Scientist: The target is Type II secretory pathway component PulF from Rhodobacterales, possibly a single domain of it: MTEEKKPKRPQQVFTLVIEVGRCAGDGLPKGATGAALMCYASGVDEAEAVRETVALLKTADMAPLDVSGYGTLEERLANGDEIDAEERALMQRALAENSVVVAQVTPFYD

The starting nanobody, numbered sequentially, is: QVQLQESGGGLVQAGGSLRLSCAASGNPSALKAVGWYRQAPGKEREFVAAIFRSGRTRYADSVKGRFTISRDNAKNTVYLQMNSLKPEDTAVYYCASGFPKYWGQGTQVTVSS

This is the structural model for those sequences.
């Protein structure tokens, strides 16, 4: 049984870009000073999607420093983003599992 | 529809300066996290600089101290100020939103010796 009786709101999938720094055990390549992560995160709104993503990254020993929200799948399509089948599938997976998918890691060497 | 358009490229002598612009039309969110990349003929596209929503910046080692990325939210535009240009900086420069696949068309920068 789930916890308290709150009205269920529909989950959506949000696209987020997270800047991370370095922490011991974060799994980022040697020599990198940080990275940008492109994530798809389930949530009822962006604030929830961001909170859950930040919490998950911290439990994975990462150091989130900044979050940029790019909206839902529908908003990205309305803005003219091209979303191919692979990206769409990752977004659907995040939504179906009520989870966060890290789709791309771009390390920095600065 | 979001469109990224780079401008400000051109031909400059070594030691000179250029300022590139990346303008977004449509959704202002396109410029929350913006990267500049460059690609010389026969080479892989490489990271140059990034600016994030908070104003945090990152730079490739090869441009650190010479290039400055900035954002003007009122104009919905990101800039790359390139000083002390070298022939090795010759490339097509692209801006990209959110480090996803969405890219501008590119602007040519040519630095002569």
């Amino acid at each position: 049984m789930t916890e308290e009786k709150k009205p269920k709101r529909p989950q959506q999938v949000f696209t987020l870009v997270i800047e991370v720094g370095r922490c011991a055990g974060d799994g980022l390549p040697k020599g990198a000073t940080g990275a940008a992560l492109m994530c798809y995160a389930s949530g009822v709104d962006e604030a929830e999607a961001v909170r859950e993503t930040v919490a998950l990254l911290k439990t994975a020993d990462m150091a989130p420093l900044d979050v940029s929200g790019y909206g839902t799948l529908e908003e990205r399509l309305a803005n003219g983003d091209e979303i191919d089948a692979e990206e769409r599938a990752l977004m659907q997976r995040a939504l179906a599992e009520n989870s966060v998918v890290v789709a791309q890691v771009t390390p920095f060497y600065d | 529809q979001v469109q990224l358009q780079e401008s400000g490229g051109g031909l400059v002598q070594a030691g000179g300066s250029l300022r590139l612009s990346c303008a977004a039309s449509g959704n202002p969110s396109a410029l929350k996290a913006v990267g500049w990349y460059r690609q010389a003929p026969g080479k892989e596209r490489e990271f140059v600089a990034a600016i994030f929503r908070s104003g945090r910046t990152r730079y490739a080692d090869s441009v650190k101290g010479r290039f400055t990325i900035s954002r003007d939210n009122a104009k919905n535009t990101v800039y790359l100020q390139m000083n002390s240009l070298k022939p090795e900086d010759t490339a097509v420069y692209y801006c990209a939103s959110g480090f996803p696949k969405y890219w501008g068309q590119g602007t040519q920068v040519t630095v002569s010796s």

All structures and outcomes here come from computed predictions, not measurements.

In the nanobody's CDR1, L31 has no steady target contact. Is predicted binding preserved, improved or reduced following L31R?

Colleague: Greatly improved, so this variant becomes the parent sequence for the next swap. R31 only grazes target S68, though binder A33 trades its packing for a backbone hydrogen bond to S68, and binder K101 gains a salt bridge to target E86. Positive charge may suit this acidic surface, but R31's own contacts explain little.

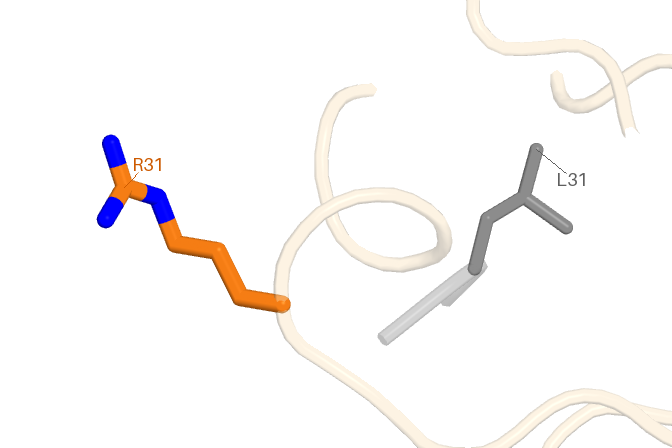
L31R, with the old binder overlaid on the new pose, the old side chain gray and the new orange; no target residue, otherwise blue, is near enough to draw. In every panel, a dashed line is a polar contact in that particular model; the discussion ignores those that don't recur across predictions.

Scientist: Neither P28 in CDR1 nor P100 in CDR3 touches the target steadily. Is the P28T, P100H variant a weaker or stronger predicted partner?

Colleague: Stronger, it appears, and both swaps are kept. T28 hydrogen-bonds to target N79, and H100 to target R76. Proline's side chain cannot form such bonds, so either swap could contribute.

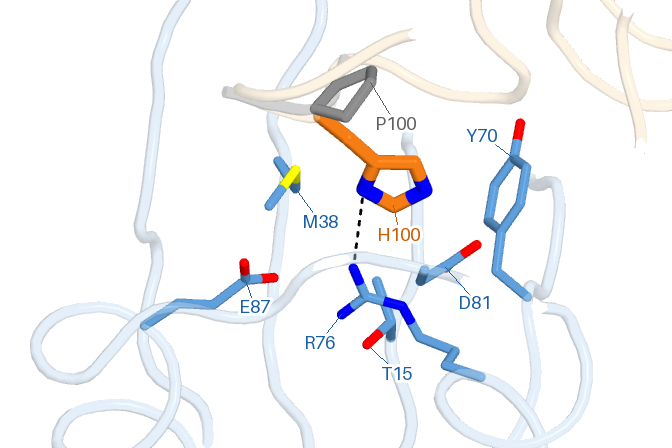
P100H, with target M38, Y70, R76 and D81.

Scientist: In CDR2, F52 rests against target E19, A36, D66 and F108, while S54 brushes D66. In CDR3, Y102 contacts target E82 and hydrogen-bonds to D84. True or false: F52R, S54R and Y102A together would favor binding.

Colleague: False; they are predicted to disfavor it heavily, so the parent stays. No reliable binding arrangement emerges. Losing two aromatic contacts may be responsible, but the swaps cannot be separated.

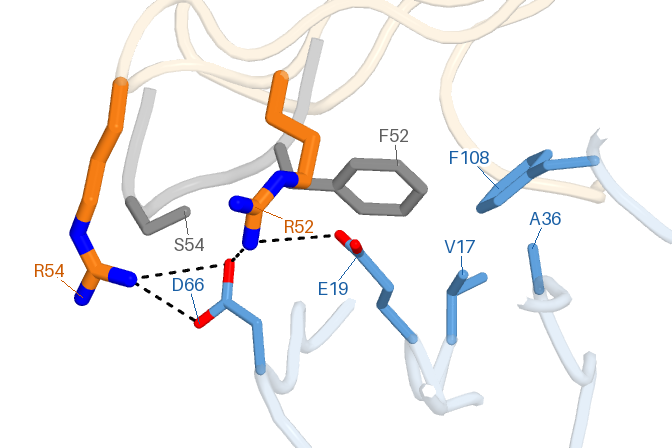
F52R and S54R, with target E19, A36, D66 and F108.

Scientist: Binder K32 lies against target G69 and Y70, hydrogen-bonding to G69's backbone. Does modelled binding survive K32T intact?

Colleague: No, it weakens, and we keep lysine. T32 retains only the Y70 contact, and binder R53 loses its backbone bond to target D66. Threonine is probably too short to cover as much of this strand.

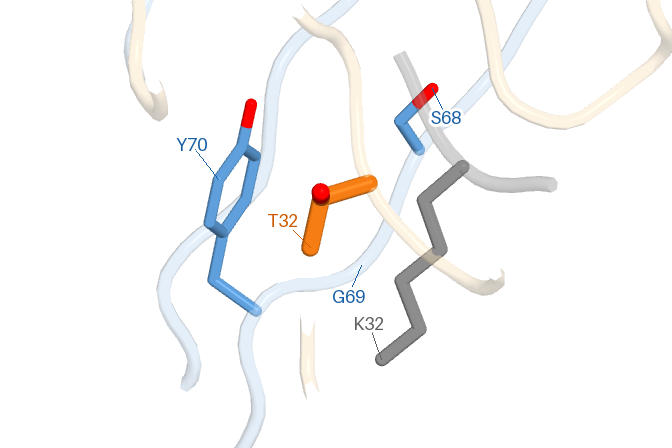
K32T, with target S68, G69 and Y70.

Scientist: Binder R58 forms salt bridges with target E19 and D110, hydrogen-bonds to T33 and leans on F108, which binder F52 also touches. In the model, does F52R with R58Y tighten or loosen the complex?

Colleague: It loosens it severely, leaving no trustworthy pose, and both are dropped. Tyrosine cannot replace R58's charge pairing, although F52R, shared with the earlier collapse, might be enough alone.

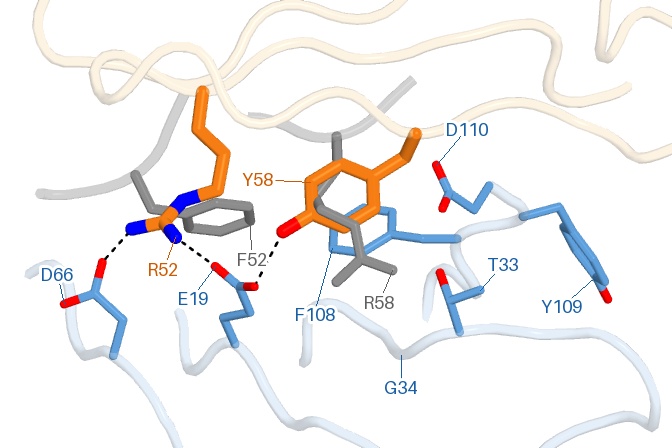
R58Y and F52R, with target E19, T33, F108 and D110.

Scientist: Binder R53 makes backbone hydrogen bonds with target D66 and V67, and binder H100 bonds to target R76. Is predicted binding preserved, improved or reduced following R53E and H100D?

Colleague: Sharply reduced, so the parent stands. E53 merely skims target D66 through S68, and D100 hardly reaches target Q104. Both bring negative charge to an acidic target, making repulsion a plausible cause.

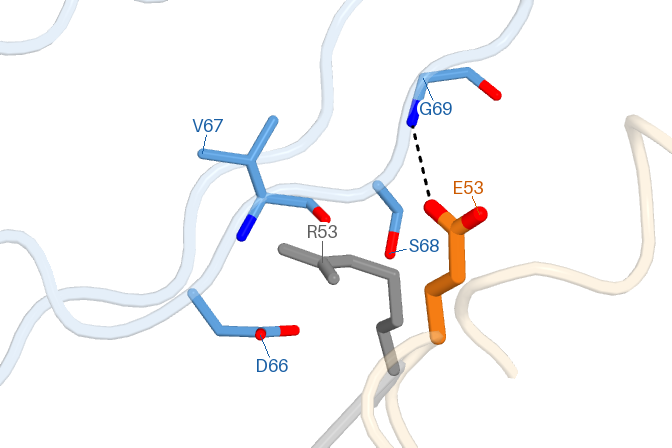
R53E, with target D66, V67, S68 and G69.

Scientist: G98 in CDR3 hydrogen-bonds through its backbone to target Y70. Does G98I make a weaker or stronger partner?

Colleague: Stronger, by prediction, and it joins the parent. I98 keeps that bond. Binder R53 gains contacts with target V67 and S68, while binder K32 loses target G69. Isoleucine adds no steady packing itself, so its branched side chain may help by restraining the loop.

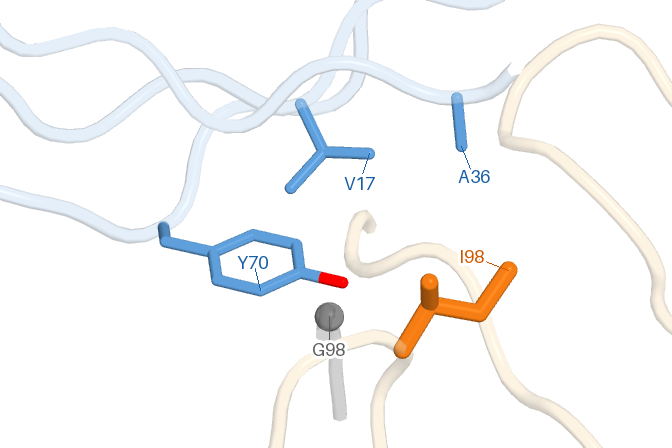
G98I, with target V17, A36 and Y70.

Scientist: Binder K32 now rests on target Y70, binder V34 has no steady contact, and binder Y59's backbone bonds to target D110. True or false: K32Y, V34M and Y59R together would favor binding.

Colleague: True in the model, and all three carry forward. Y32 stays on Y70 and hydrogen-bonds to target N79. R59 keeps the backbone bond and adds a salt bridge to D110, while binder R53 gains one to target E46. M34 makes no steady contact. The new polar pairings could explain the gain, but no swap is isolated.

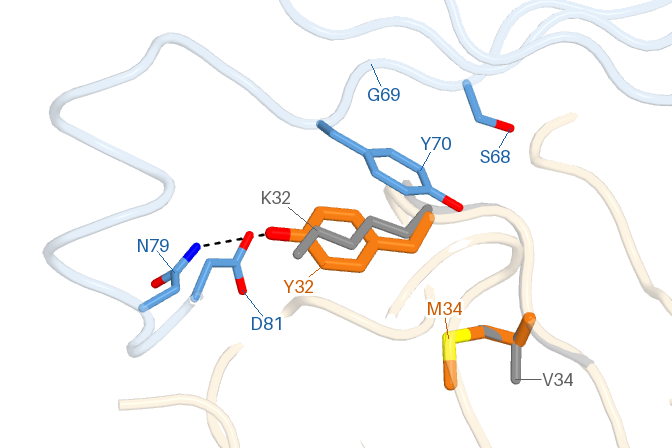
K32Y and V34M, with target Y70, N79 and D81.

Scientist: Binder I98 holds its backbone bond to target Y70. Does predicted binding survive I98Y intact?

Colleague: No, it weakens drastically, and isoleucine stays. Y98 touches target A36 but loses the Y70 bond, and binder R59 loses its salt bridge to target D110. The bulky ring probably pushes the backbone out of position.

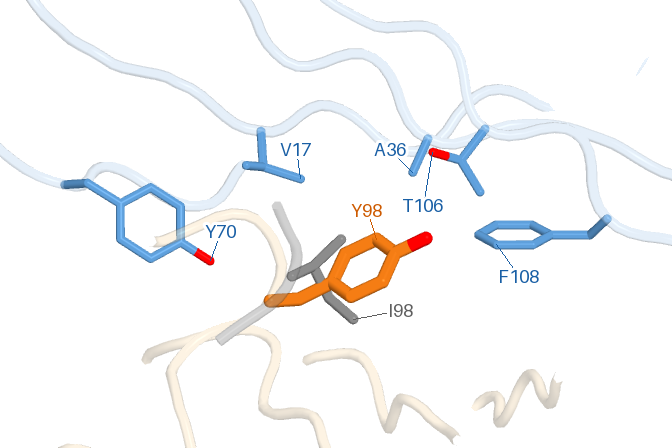
I98Y, with target V17, A36, Y70 and T106.

Scientist: Take F52A with I98L, where the old residues touch target E19, A36, D66 and F108, and target Y70, respectively. Does the modelled complex tighten or loosen?

Colleague: It loosens greatly, so neither is kept. The nanobody shifts, A52 reaches only F108, and L98 contacts target T106 instead of Y70. Alanine probably leaves a gap, and leucine may restrain the loop differently, but their shares are unknown.

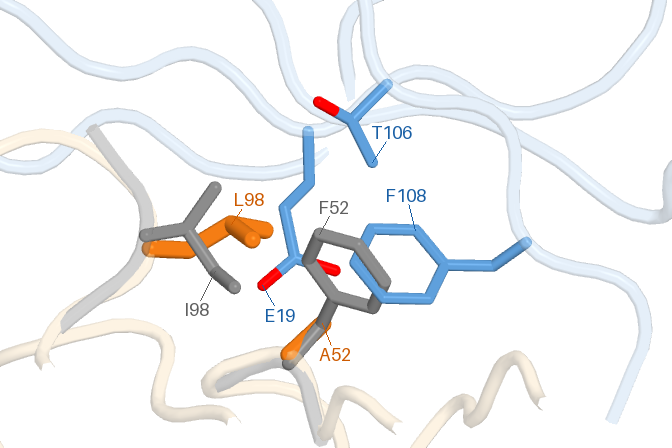
F52A and I98L, with the old binder overlaid on the new pose, and target E19, T106 and F108.

Scientist: Binder Y32 and S97 both sit against target Y70, and Y32 also bonds to target N79. Is predicted binding preserved, improved or reduced following Y32L and S97F?

Colleague: Roughly preserved, and the parent is unchanged. Both new side chains contact Y70. The N79 bond seems dispensable, unless the phenylalanine makes up for its loss.

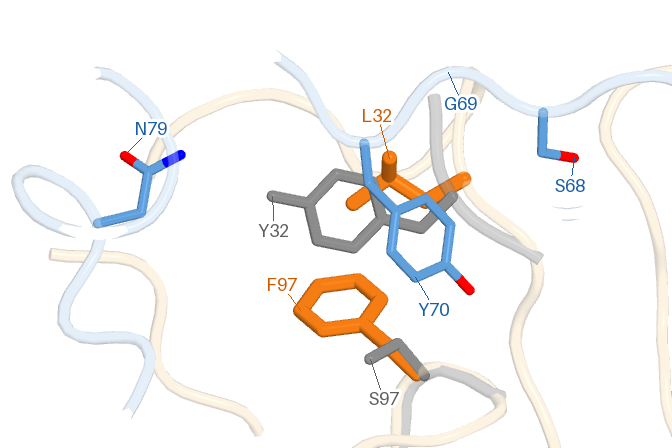
Y32L and S97F, with target S68, G69, Y70 and N79.

Scientist: Binder A30 has no steady contact, R31 now forms a salt bridge with target E75, and R59 forms one with target D110. Is the A30V, R31L, R59Y variant a weaker or stronger partner?

Colleague: Weaker, the prediction suggests, so it is set aside. The pose moves, and V30 meets target D81, but L31 has no steady contact and Y59 scarcely touches D110. The two lost salt bridges likely outweigh the new CDR1 contacts.

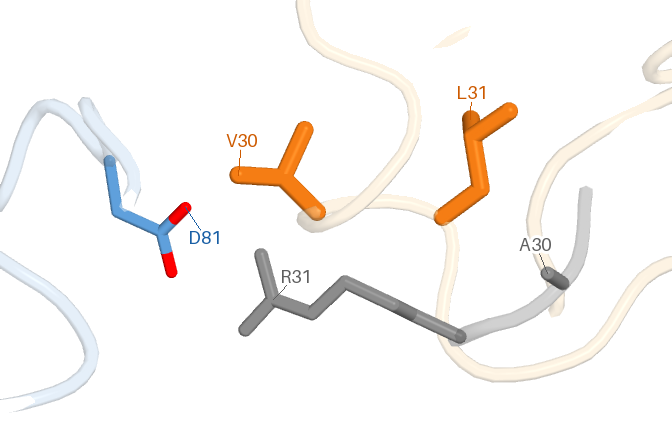
R31L and A30V, with the old binder overlaid on the new pose, and target D81.

Scientist: True or false: Y32G, at the binder residue contacting target Y70 and N79, would favor binding.

Colleague: False; it is predicted to disfavor binding, and tyrosine remains. G32 only brushes target S68 and Y70, and binder S97 and I98 lose their Y70 contacts too. A sizeable side chain here seems to support that cluster, consistent with leucine being tolerated and threonine faring poorly.

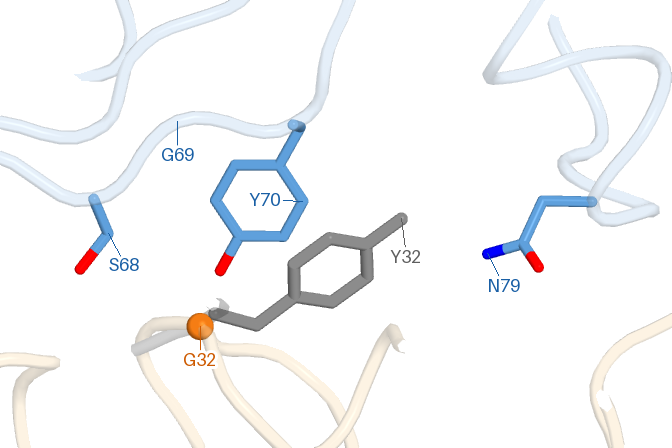
Y32G, with target S68, G69, Y70 and N79.

Scientist: Binder Y32 and F52 have their usual partners, including target Y70 and F108 respectively, while binder K101 now has none. Does modelled binding survive Y32M, F52R and K101W intact?

Colleague: No, it weakens enormously, with no credible pose, and the parent holds. Every F52R variant so far behaves this way, suggesting arginine cannot replace the ring despite nearby acids. Still, that swap always comes with others.

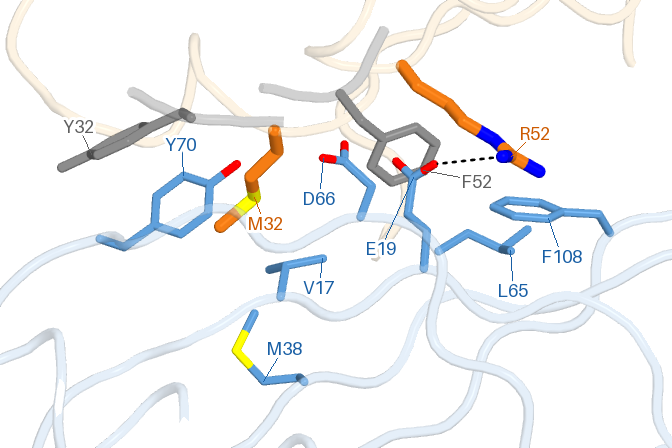
F52R and Y32M, with target E19, D66, Y70 and F108.

Scientist: F99 in CDR3 nestles among target V17, A36, L37, M38, Q104 and T106. In the model, does F99H tighten or loosen the complex?

Colleague: It loosens it, so phenylalanine stays. H99 keeps most contacts and hydrogen-bonds to T106, but loses L37. This largely hydrophobic patch probably prefers a nonpolar ring to an extra hydrogen bond.

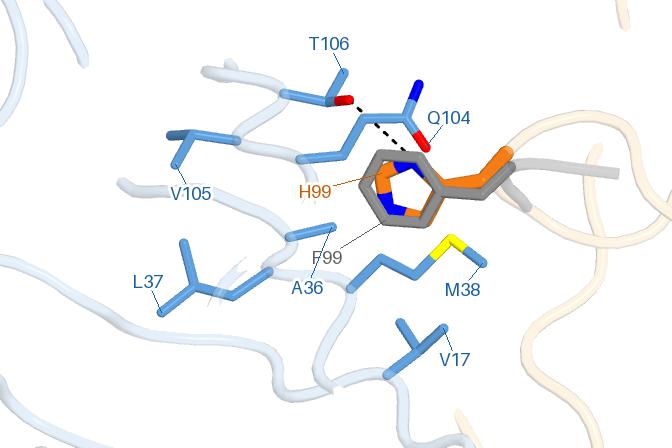
F99H, with target V17, A36, L37, M38 and T106.

Scientist: Binder S54 hydrogen-bonds to target D66 through both backbone and side chain, and binder I98 bonds to target Y70. Is predicted binding preserved, improved or reduced following S54Q and I98E?

Colleague: Greatly reduced, and both are discarded. The nanobody repositions, Q54 touches target E19 and D66 without those bonds, and E98 just grazes target Q104. Glutamine may be too long, or glutamate unwelcome beside the hydrophobic patch.

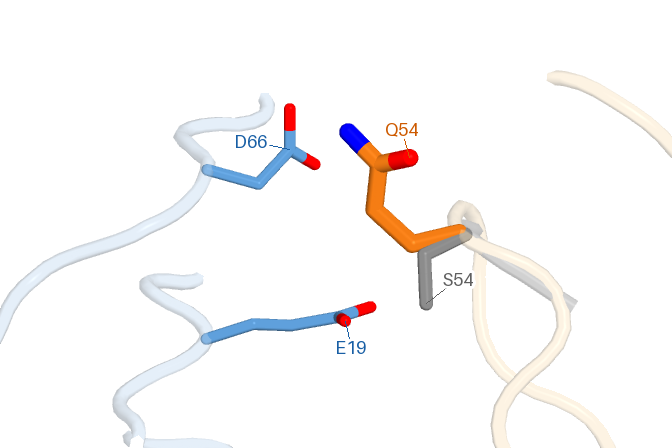
S54Q, with the old binder overlaid on the new pose, and target E19 and D66.

Scientist: Which design comes out best overall?

Colleague: The one carrying P28T, L31R, K32Y, V34M, Y59R, G98I and P100H. It is predicted to bind far better than the start, with a confidently modelled interface: QVQLQESGGGLVQAGGSLRLSCAASGNTSARYAMGWYRQAPGKEREFVAAIFRSGRTRRADSVKGRFTISRDNAKNTVYLQMNSLKPEDTAVYYCASIFHKYWGQGTQVTVSS

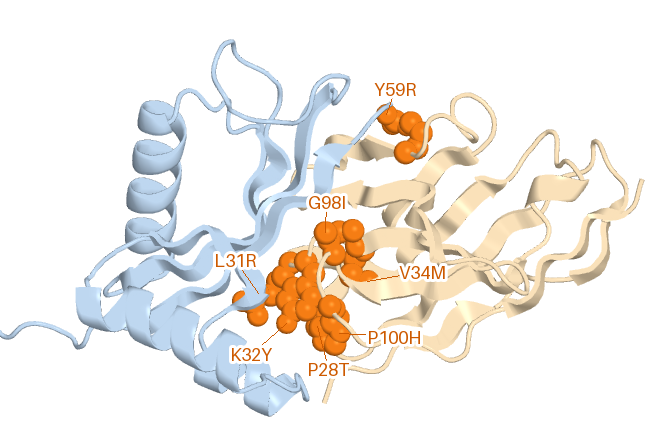
The final complex, with the target pale blue, the binder pale orange and side chains differing from the start as orange spheres.

Scientist: What does this target want from a binder?

Colleague: The predictions favor nonpolar rings at binder positions 52 and 99, against the patch formed by target V17, A36, M38 and F108. Around them, they favor arginines facing target acids: binder R31 with E75, R53 with E46, R56 and R58 with E19, and R58 and R59 with D110.

Target Y70 seems best served by a sizeable side chain at binder position 32 and by isoleucine at 98, which preserves the backbone bond. A small serine at binder 54 suits target D66.

The predictions argue against shrinking binder residue 32, a polar ring at 99 and tyrosine at 98. Less certainly, since those swaps come in groups, they also argue against replacing F52, removing the interface arginines and adding negative charge.